Tuning a minibinder against a Bacillus MmcQ/YjbR family DNA-binding protein

The starting design is a 64-residue minibinder that lays two helices against its target, an MmcQ/YjbR family DNA-binding protein from Bacillus.

Target: MNLVGKYSWLVDSIHSYKGAVCEWKAEWEADRFLIANKMFGMLGHNKEGEEIITLKCRPDQNEEYQNMYSHITPGYYMNKTHWISIQLEHSDAPKEFILSCLKDSYDLVYKALPKKVKIEIEKYPVNDE

Starting binder: GLTEDELRRRRFARMDAAWETFQAELRRVGLFEILSVDQKDDLFQEYFDAIERPAQAAEALESQ

The two are predicted to dock like this:
């Protein structure tokens, strides 16, 4: 079973986010969550082979979250000040917290999109499952 | 042949080295302080992909 299937509770939640898609990236052996071709999440593995979700956050939240949960570390493949990686198997971070981080990541990336792009996204229905 | 664990560790090692080289290049051309974090992240992803494609192709031949 691939990570998308194993973590369907996480992946299925992005279907409610306008314009969000999940796309396999072979070069990184990871599934990326994208809005208007900008990544807001990445489902893959860390260097040790542990299953992670990598998400955008504010730098002050990054430090706070790492202090709160031992399974949260600076993000892989991305700027370590603005991205975190959360271990998914046996995580000390609750699913609800991870889902809130996912939503926040989407919102951060969405907010930074050009106004014209936001208008185009708002014209289309939310993605179906 | 190369194990999945070895390939993954090589990829992360290349990523770390690529990040250092990328930042050094941005400083050399005077762009480091000009580009936003998001602009740097976008450019780095393209830069790293350009490194990974040939490296992974070579690793595929090693595993034959």
């Amino acid at each position: 079973m691939n990570l998308v299937g194993k973590y369907s509770w996480l992946v299925d939640s992005i279907h409610s986010y306008k314009g969000a898609v999940c796309e396999w990236k072979a070069e990184w052996e990871a599934d990326r969550f994208l809005i208007a071709n900008k990544m807001f999440g990445m489902l893959g593995h860390n260097k040790e082979g542990e299953e992670i979700i990598t998400l955008k956050c504010r730098p002050d939240q990054n430090e706070e979250y790492q202090n709160m949960y031992s399974h949260i570390t600076p993000g892989y493949y991305m700027n370590k000040t603005h991205w975190i990686s959360i271990q998914l198997e046996h995580s000390d971070a609750p699913k609800e917290f991870i889902l809130s981080c996912l939503k926040d990541s989407y919102d951060l990336v969405y907010k930074a999109l050009p106004k014209k792009v936001k208008i185009e996204i708002e014209k289309y229905p939310v993605n179906d499952e | 042949g190369l194990t999945e664990d070895e390939l993954r560790r090589r990829r992360f090692a290349r990523m770390d080295a690529a990040w250092e080289t990328f930042q050094a290049e941005l400083r050399r051309v005077g762009l480091f302080e000009i580009l936003s974090v998001d602009q740097k992240d976008d450019l780095f992803q393209e830069y790293f992909d350009a490194i990974e494609r040939p490296a992974q192709a070579a690793e595929a031949l090693e595993s034959q």

On the binder's first helix, Arg8, Arg11, Phe12 and Met15 meet a surface that includes target Glu29, Lys47 and Tyr77. The second helix rests Gln45 and Phe48 on target Trp28, sets Asp41 against target Trp83, and pairs three other aspartates with target lysines.

All structures and binding effects here are computed, not measured. Each step applies one or more swaps to the baseline, the best design so far.

Problem 1. Binder Asp42 forms a salt bridge with target Lys38, and binder Gln56 hydrogen-bonds to the backbone of target Glu27. With D42E/Q56S, is the binder predicted to become less sticky?

Solution. Yes, far less, and no reliable bound arrangement emerges. Both contacts may depend on side-chain length, though the swaps cannot be judged separately.

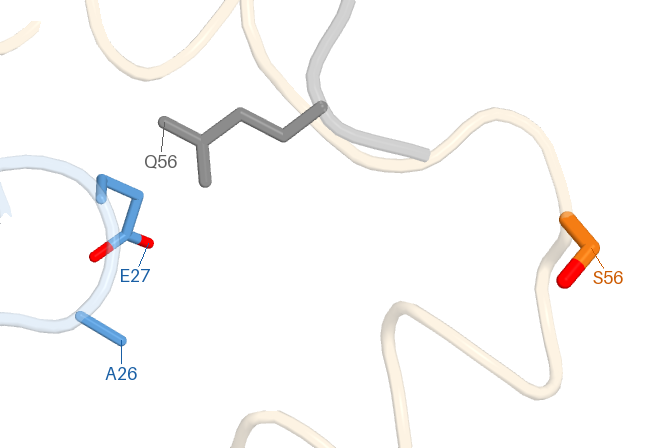
Q56S laid onto the earlier design's pose near target Ala26 and Glu27, with the old side chain gray, the new one orange and target residues blue. Throughout, dashed lines are the polar contacts of just the one model drawn; the text follows the consensus of the predictions, so the two can differ.

Problem 2. Binder Asp41 hydrogen-bonds to target Trp83 and the Asn79 backbone, while binder Phe44 grazes target Tyr77. Is D41N/F44N tolerated without loss of predicted affinity?

Solution. No, predicted affinity falls. Binder Asn41 keeps neither bond, and Asn44 has no lasting contact. An amide may accept those bonds less well than a carboxylate, and losing phenylalanine may loosen the binder itself.

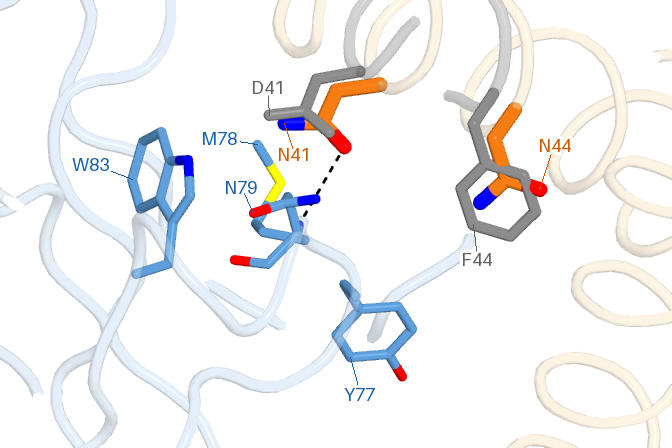
D41N/F44N beside target Tyr77, Met78, Asn79 and Trp83.

Problem 3. D42R/F44Q replaces the binder's partner for target Lys38 and its ring near target Tyr77. Is the variant expected to bind worse than the baseline?

Solution. Yes, far worse, with no dependable placement on the target. Arginine probably repels the lysine that aspartate attracted, although F44Q may contribute.

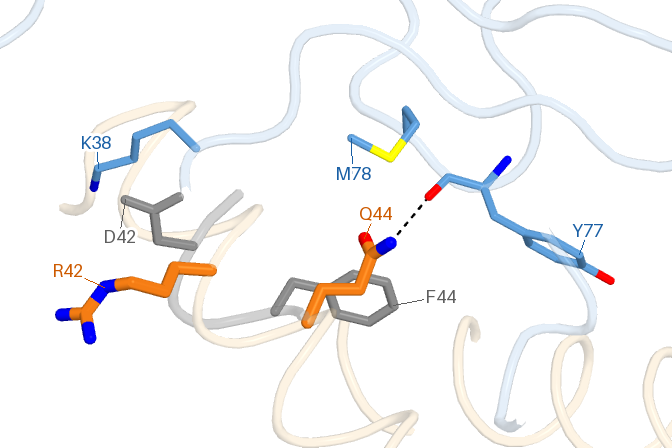
D42R/F44Q with target Lys38, Tyr77 and Met78.

Problem 4. Binder Glu4 lies near target Glu29, binder Arg8 bonds to the backbone of target Asn46 and Lys47, and binder Met15 rests on target Tyr77. Does E4D/R8M/M15P improve modelled binding?

Solution. No, it is a large regression, and the bound geometry is uncertain. Methionine cannot supply arginine's hydrogen bonds, and proline likely disrupts the first helix.

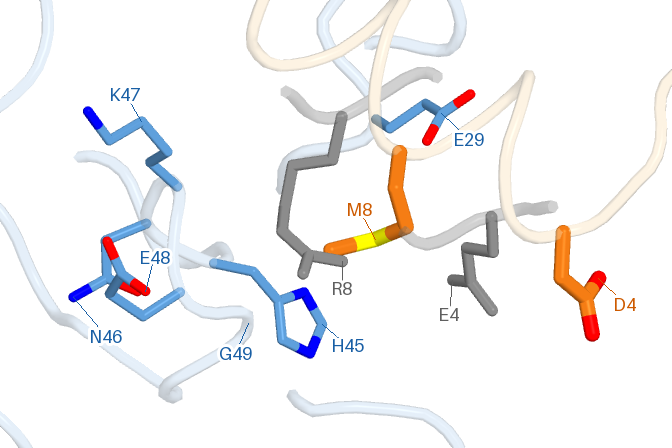
R8M and E4D near target Glu29, Asn46, Lys47 and Gly49.

Problem 5. Binder Arg9 and Glu52 only brush target Lys47 and Glu27, respectively, and binder Glu59 has no regular partner. Does R9E/E52Q/E59D make the binder less sticky in the prediction?

Solution. Yes, less sticky. Binder Gln52 gains a bond to the target Glu27 backbone, but binder Arg8, Arg11 and Asp41 each lose a hydrogen bond. These indirect losses may outweigh the gain.

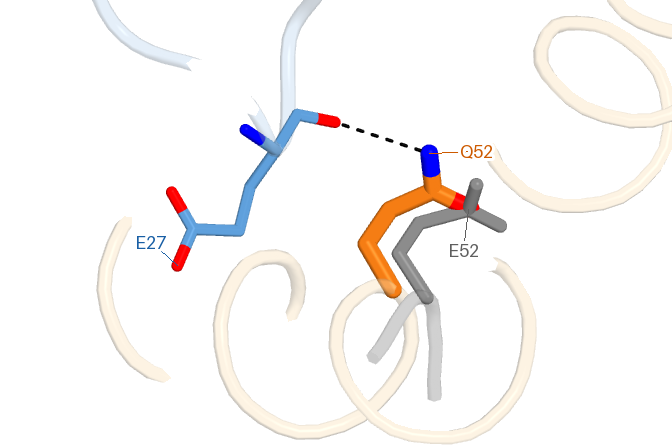
E52Q next to target Glu27.

Problem 6. Binder Asp38 pairs with target Lys56, and binder Asp41 nestles against target Met78, Asn79 and Trp83. Does predicted affinity survive D38G/D41A?

Solution. No, it drops sharply, leaving no convincing complex. Neither new residue can make the old polar contacts, and glycine may also weaken the helix.

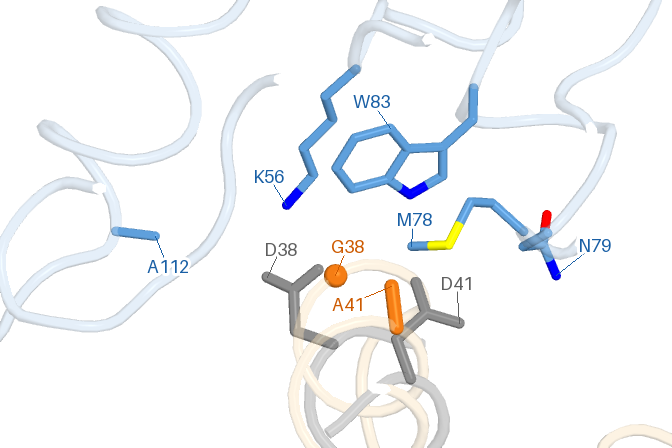
D38G/D41A with target Lys56, Met78, Asn79 and Trp83.

Problem 7. Binder Asp38 pairs with target Lys56, binder Phe48 lies against target Trp28 and Tyr77, and binder Asp49 bonds to target Lys25 and Trp28. Is D38N/F48I/D49E computed to bind worse than the baseline?

Solution. Yes, far worse. Binder Asn38 hydrogen-bonds to target Lys56, the isoleucine reaches only target Trp28, and the glutamate turns to target Arg32. Losing the original charge pairs and the aromatic ring plausibly spoils the fit.

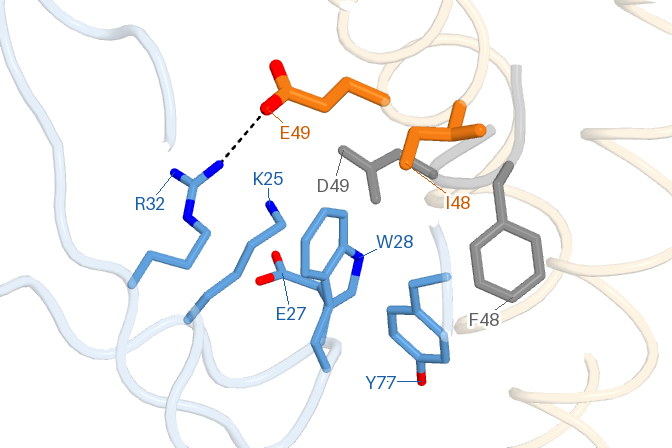
F48I and D49E among target Lys25, Trp28, Arg32 and Tyr77.

Problem 8. Binder Asp41 bonds to target Asn79 and Trp83, binder Phe48 contacts target Trp28 and Tyr77, and binder Glu52 skims target Glu27. Is D41E/F48R/E52R a predicted improvement in binding?

Solution. No, a large regression, without a trustworthy structure to explain it. Placing a charge between the target's aromatic rings is a possible cause.

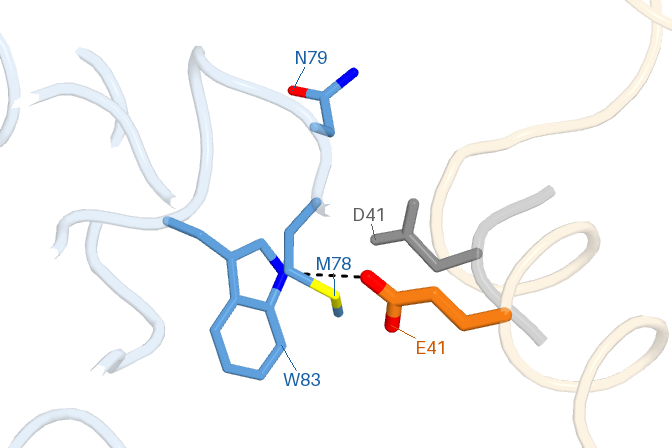
D41E near target Met78, Asn79 and Trp83.

Problem 9. D41E/E52Q lengthens the binder's acid facing target Trp83 and neutralizes the one skimming target Glu27. Is the binder expected to become less sticky?

Solution. No, it becomes stickier in the model, and this is the new baseline. Binder Glu41 keeps the bond to target Trp83, while binder Gln52 settles against target Glu27 and bonds to its backbone. Removing a charge beside that acid may help, though neither swap is tested alone. Both appeared in earlier setbacks, which casts suspicion on their companions there.

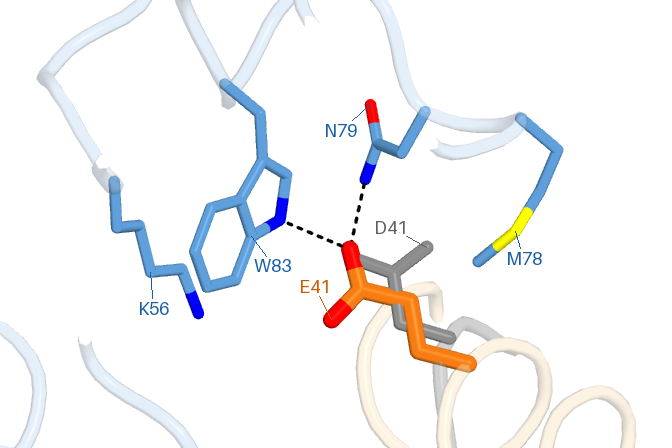
D41E with target Lys56, Met78, Asn79 and Trp83.

Problem 10. Binder Asp38 still pairs with target Lys56, and binder Phe48 leans on target Trp28. Is D38W/F48V tolerated without loss of computed affinity?

Solution. No, the computed loss is large. Binder Trp38 touches target Lys56, Val109 and Ala112, and binder Val48 still reaches target Trp28. The added packing apparently cannot repay the loss of a salt bridge and a broad ring.

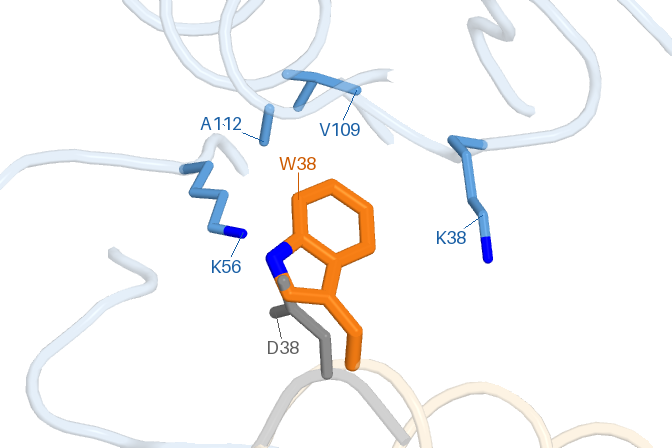
D38W beside target Lys38, Lys56, Val109 and Ala112.

Problem 11. Binder Gln45 rests on target Trp28, while binder Glu4 and Val29 make no consistent target contact. Does E4P/V29T/Q45M bind worse than the baseline in the model?

Solution. No, it is predicted to bind better, and all three swaps carry forward. Binder Met45 fits against target Trp28, Met39 and Met78, a greasy patch suited to a flexible nonpolar chain. It is the likeliest contributor, although binder Pro4 and Thr29 could act indirectly.

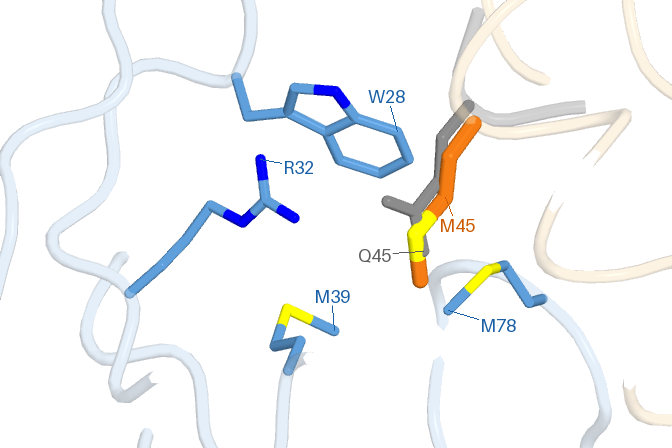
Q45M among target Trp28, Arg32, Met39 and Met78.

Problem 12. Binder Gln56 now hydrogen-bonds to the backbone of target Ala26. Does Q56A improve predicted binding?

Solution. No, it is a large regression. Alanine loses touch with the target, and binder Met15 and Val37 each lose a packing contact. The long polar side chain probably secures this end of the second helix.

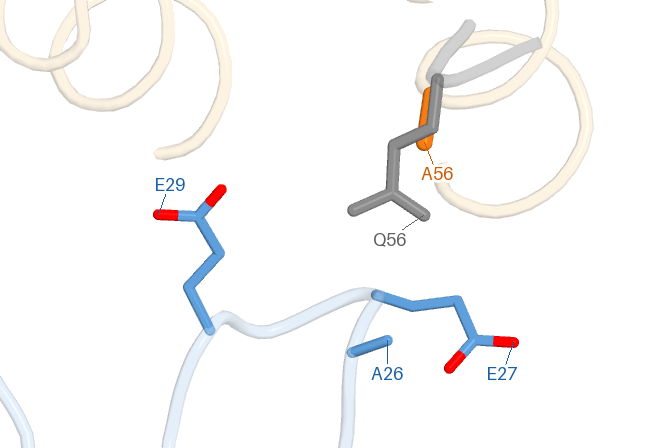
Q56A near target Ala26, Glu27 and Glu29.

Problem 13. Binder Arg11 lies along target Trp28 and Glu29. With R11F, is the binder predicted to be less sticky?

Solution. No, about equally sticky, so the baseline keeps arginine. Phenylalanine covers the same target residues, suggesting that bulk matters more than charge here.

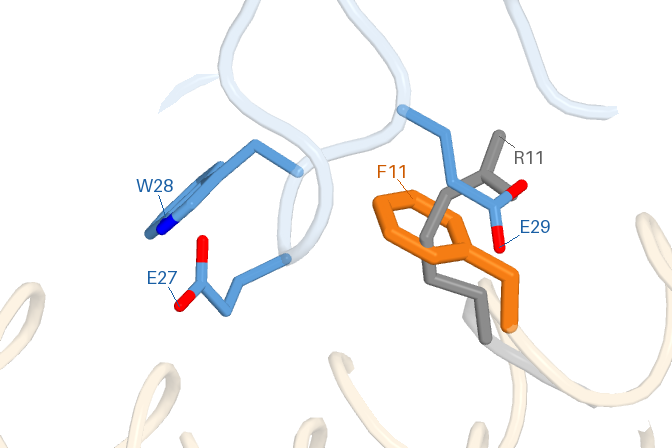
R11F beside target Glu27, Trp28 and Glu29.

Problem 14. Binder Met45 sits among target Trp28, Met39 and Met78. Is M45Y tolerated without loss of modelled affinity?

Solution. No, modelled affinity declines. Tyrosine keeps those neighbors, but packing is lost between binder Met15 and target Trp28, and between binder Glu41 and target Trp83. The rigid ring may nudge the helices out of place.

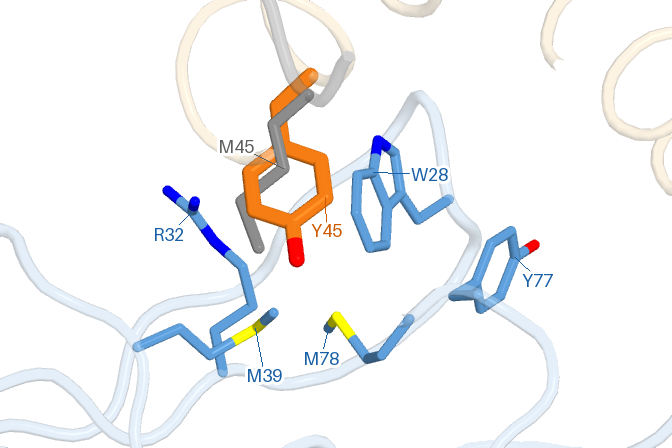
M45Y with target Trp28, Met39 and Met78.

Problem 15. Binder Glu41 bonds to target Trp83, binder Gln52 bonds to the target Glu27 backbone, and binder Ala50 has no stable target contact. Is E41D/A50E/Q52E expected to bind worse than the baseline?

Solution. Yes, worse. Binder Asp41 still bonds to target Trp83, but binder Glu52 hardly meets target Glu27, and binder Glu50 finds no partner. Undoing step 9 likely explains the decline, though the added acid may share responsibility.

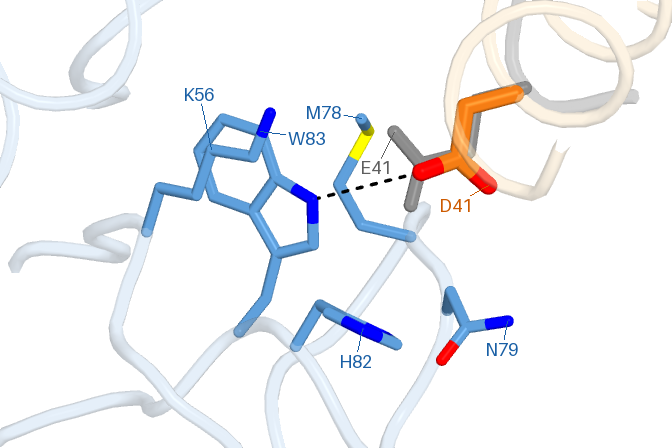
E41D near target Met78, Asn79 and Trp83.

Problem 16. Binder Asp49 makes a salt bridge with target Lys25 and a hydrogen bond to target Trp28, while pressing against the like-charged target Glu27. Does D49A represent an improvement in computed binding?

Solution. Yes, and it joins the baseline. Binder Ala49 rests on target Glu27, binder Glu46 takes over target Lys25, and the backbone of binder Met45 bonds to target Trp28. Alanine appears to relieve repulsion while its neighbors replace the useful contacts.

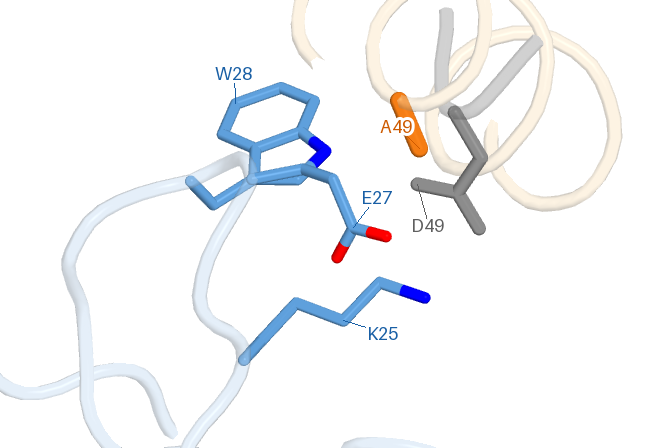
D49A beside target Lys25, Glu27 and Trp28.

Problem 17. Binder Arg8 bonds to the target Lys47 backbone and touches target Gly49, while binder Asp42 pairs with target Lys38. Does R8G/D42N make the modelled binder less sticky?

Solution. Yes, far less. Binder Gly8 loses those contacts, and binder Asn42 only grazes the lysine. Giving up a polar anchor on each helix is the probable cost.

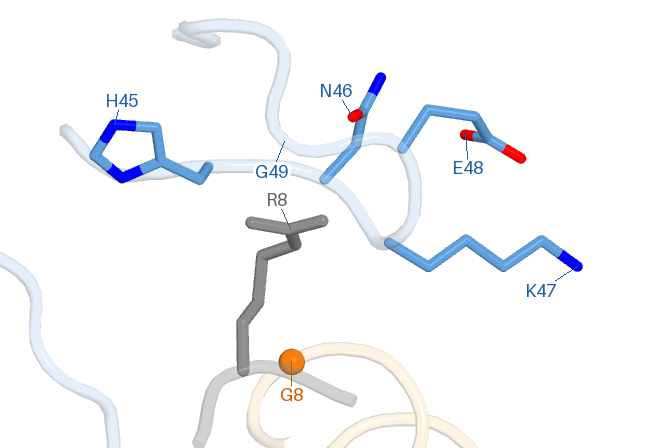
R8G near target Asn46, Lys47 and Gly49.

Problem 18. Binder Asp16 now forms a salt bridge with target Lys47 and hydrogen-bonds to target Tyr76 and Tyr77. Is D16L tolerated without loss of predicted affinity?

Solution. No, the predicted loss is large. Leucine makes no lasting contact, and binder Trp19 parts from target Tyr77. This site seems to need polar bonds that a hydrocarbon side chain cannot offer.

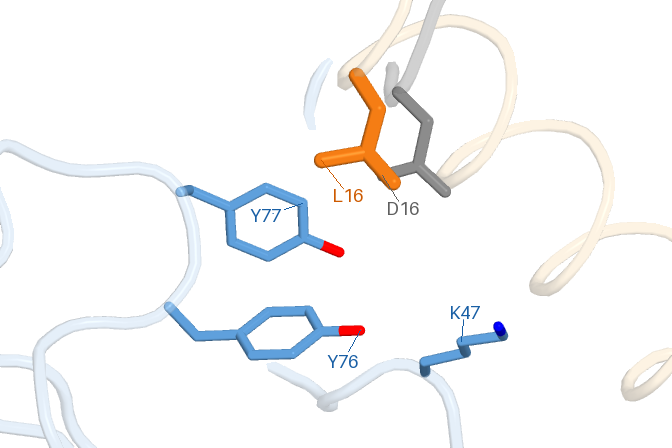
D16L with target Lys47, Tyr76 and Tyr77.

The best design is the baseline from step 16, carrying E4P/V29T/D41E/Q45M/D49A/E52Q. It is predicted to bind far better than the start, with a confidently modelled interface.

Final binder: GLTPDELRRRRFARMDAAWETFQAELRRTGLFEILSVDQKEDLFMEYFAAIQRPAQAAEALESQ

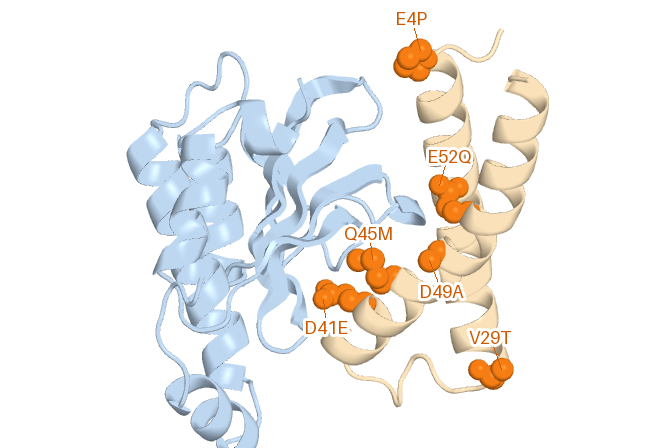
The final complex, with the target pale blue, the binder pale orange and side chains that differ from the start as orange spheres.

The predictions favor nonpolar packing around target Trp28, supplied by binder Met15, Phe44, Met45 and Phe48, with flexible methionine preferred to tyrosine at position 45. Around this patch they favor acids facing lysines: binder Asp16, Asp38, Asp42 and Glu46 meet target Lys47, Lys56, Lys38 and Lys25, respectively. Long polar side chains complete the interface, with binder Glu41 bonding to target Trp83, and binder Arg8, Gln52 and Gln56 reaching the target backbone. Binder position 11 accepts either arginine or phenylalanine.

The predictions disfavor acids at binder positions 49 and 52 beside target Glu27, trimming or removing the polar anchors, replacing Phe48, and putting glycine or proline at contact sites well inside a helix. The evidence is clearest for binder positions 11, 16, 45, 49 and 56, each changed alone, while the rest is inferred from combined swaps and modelled contacts.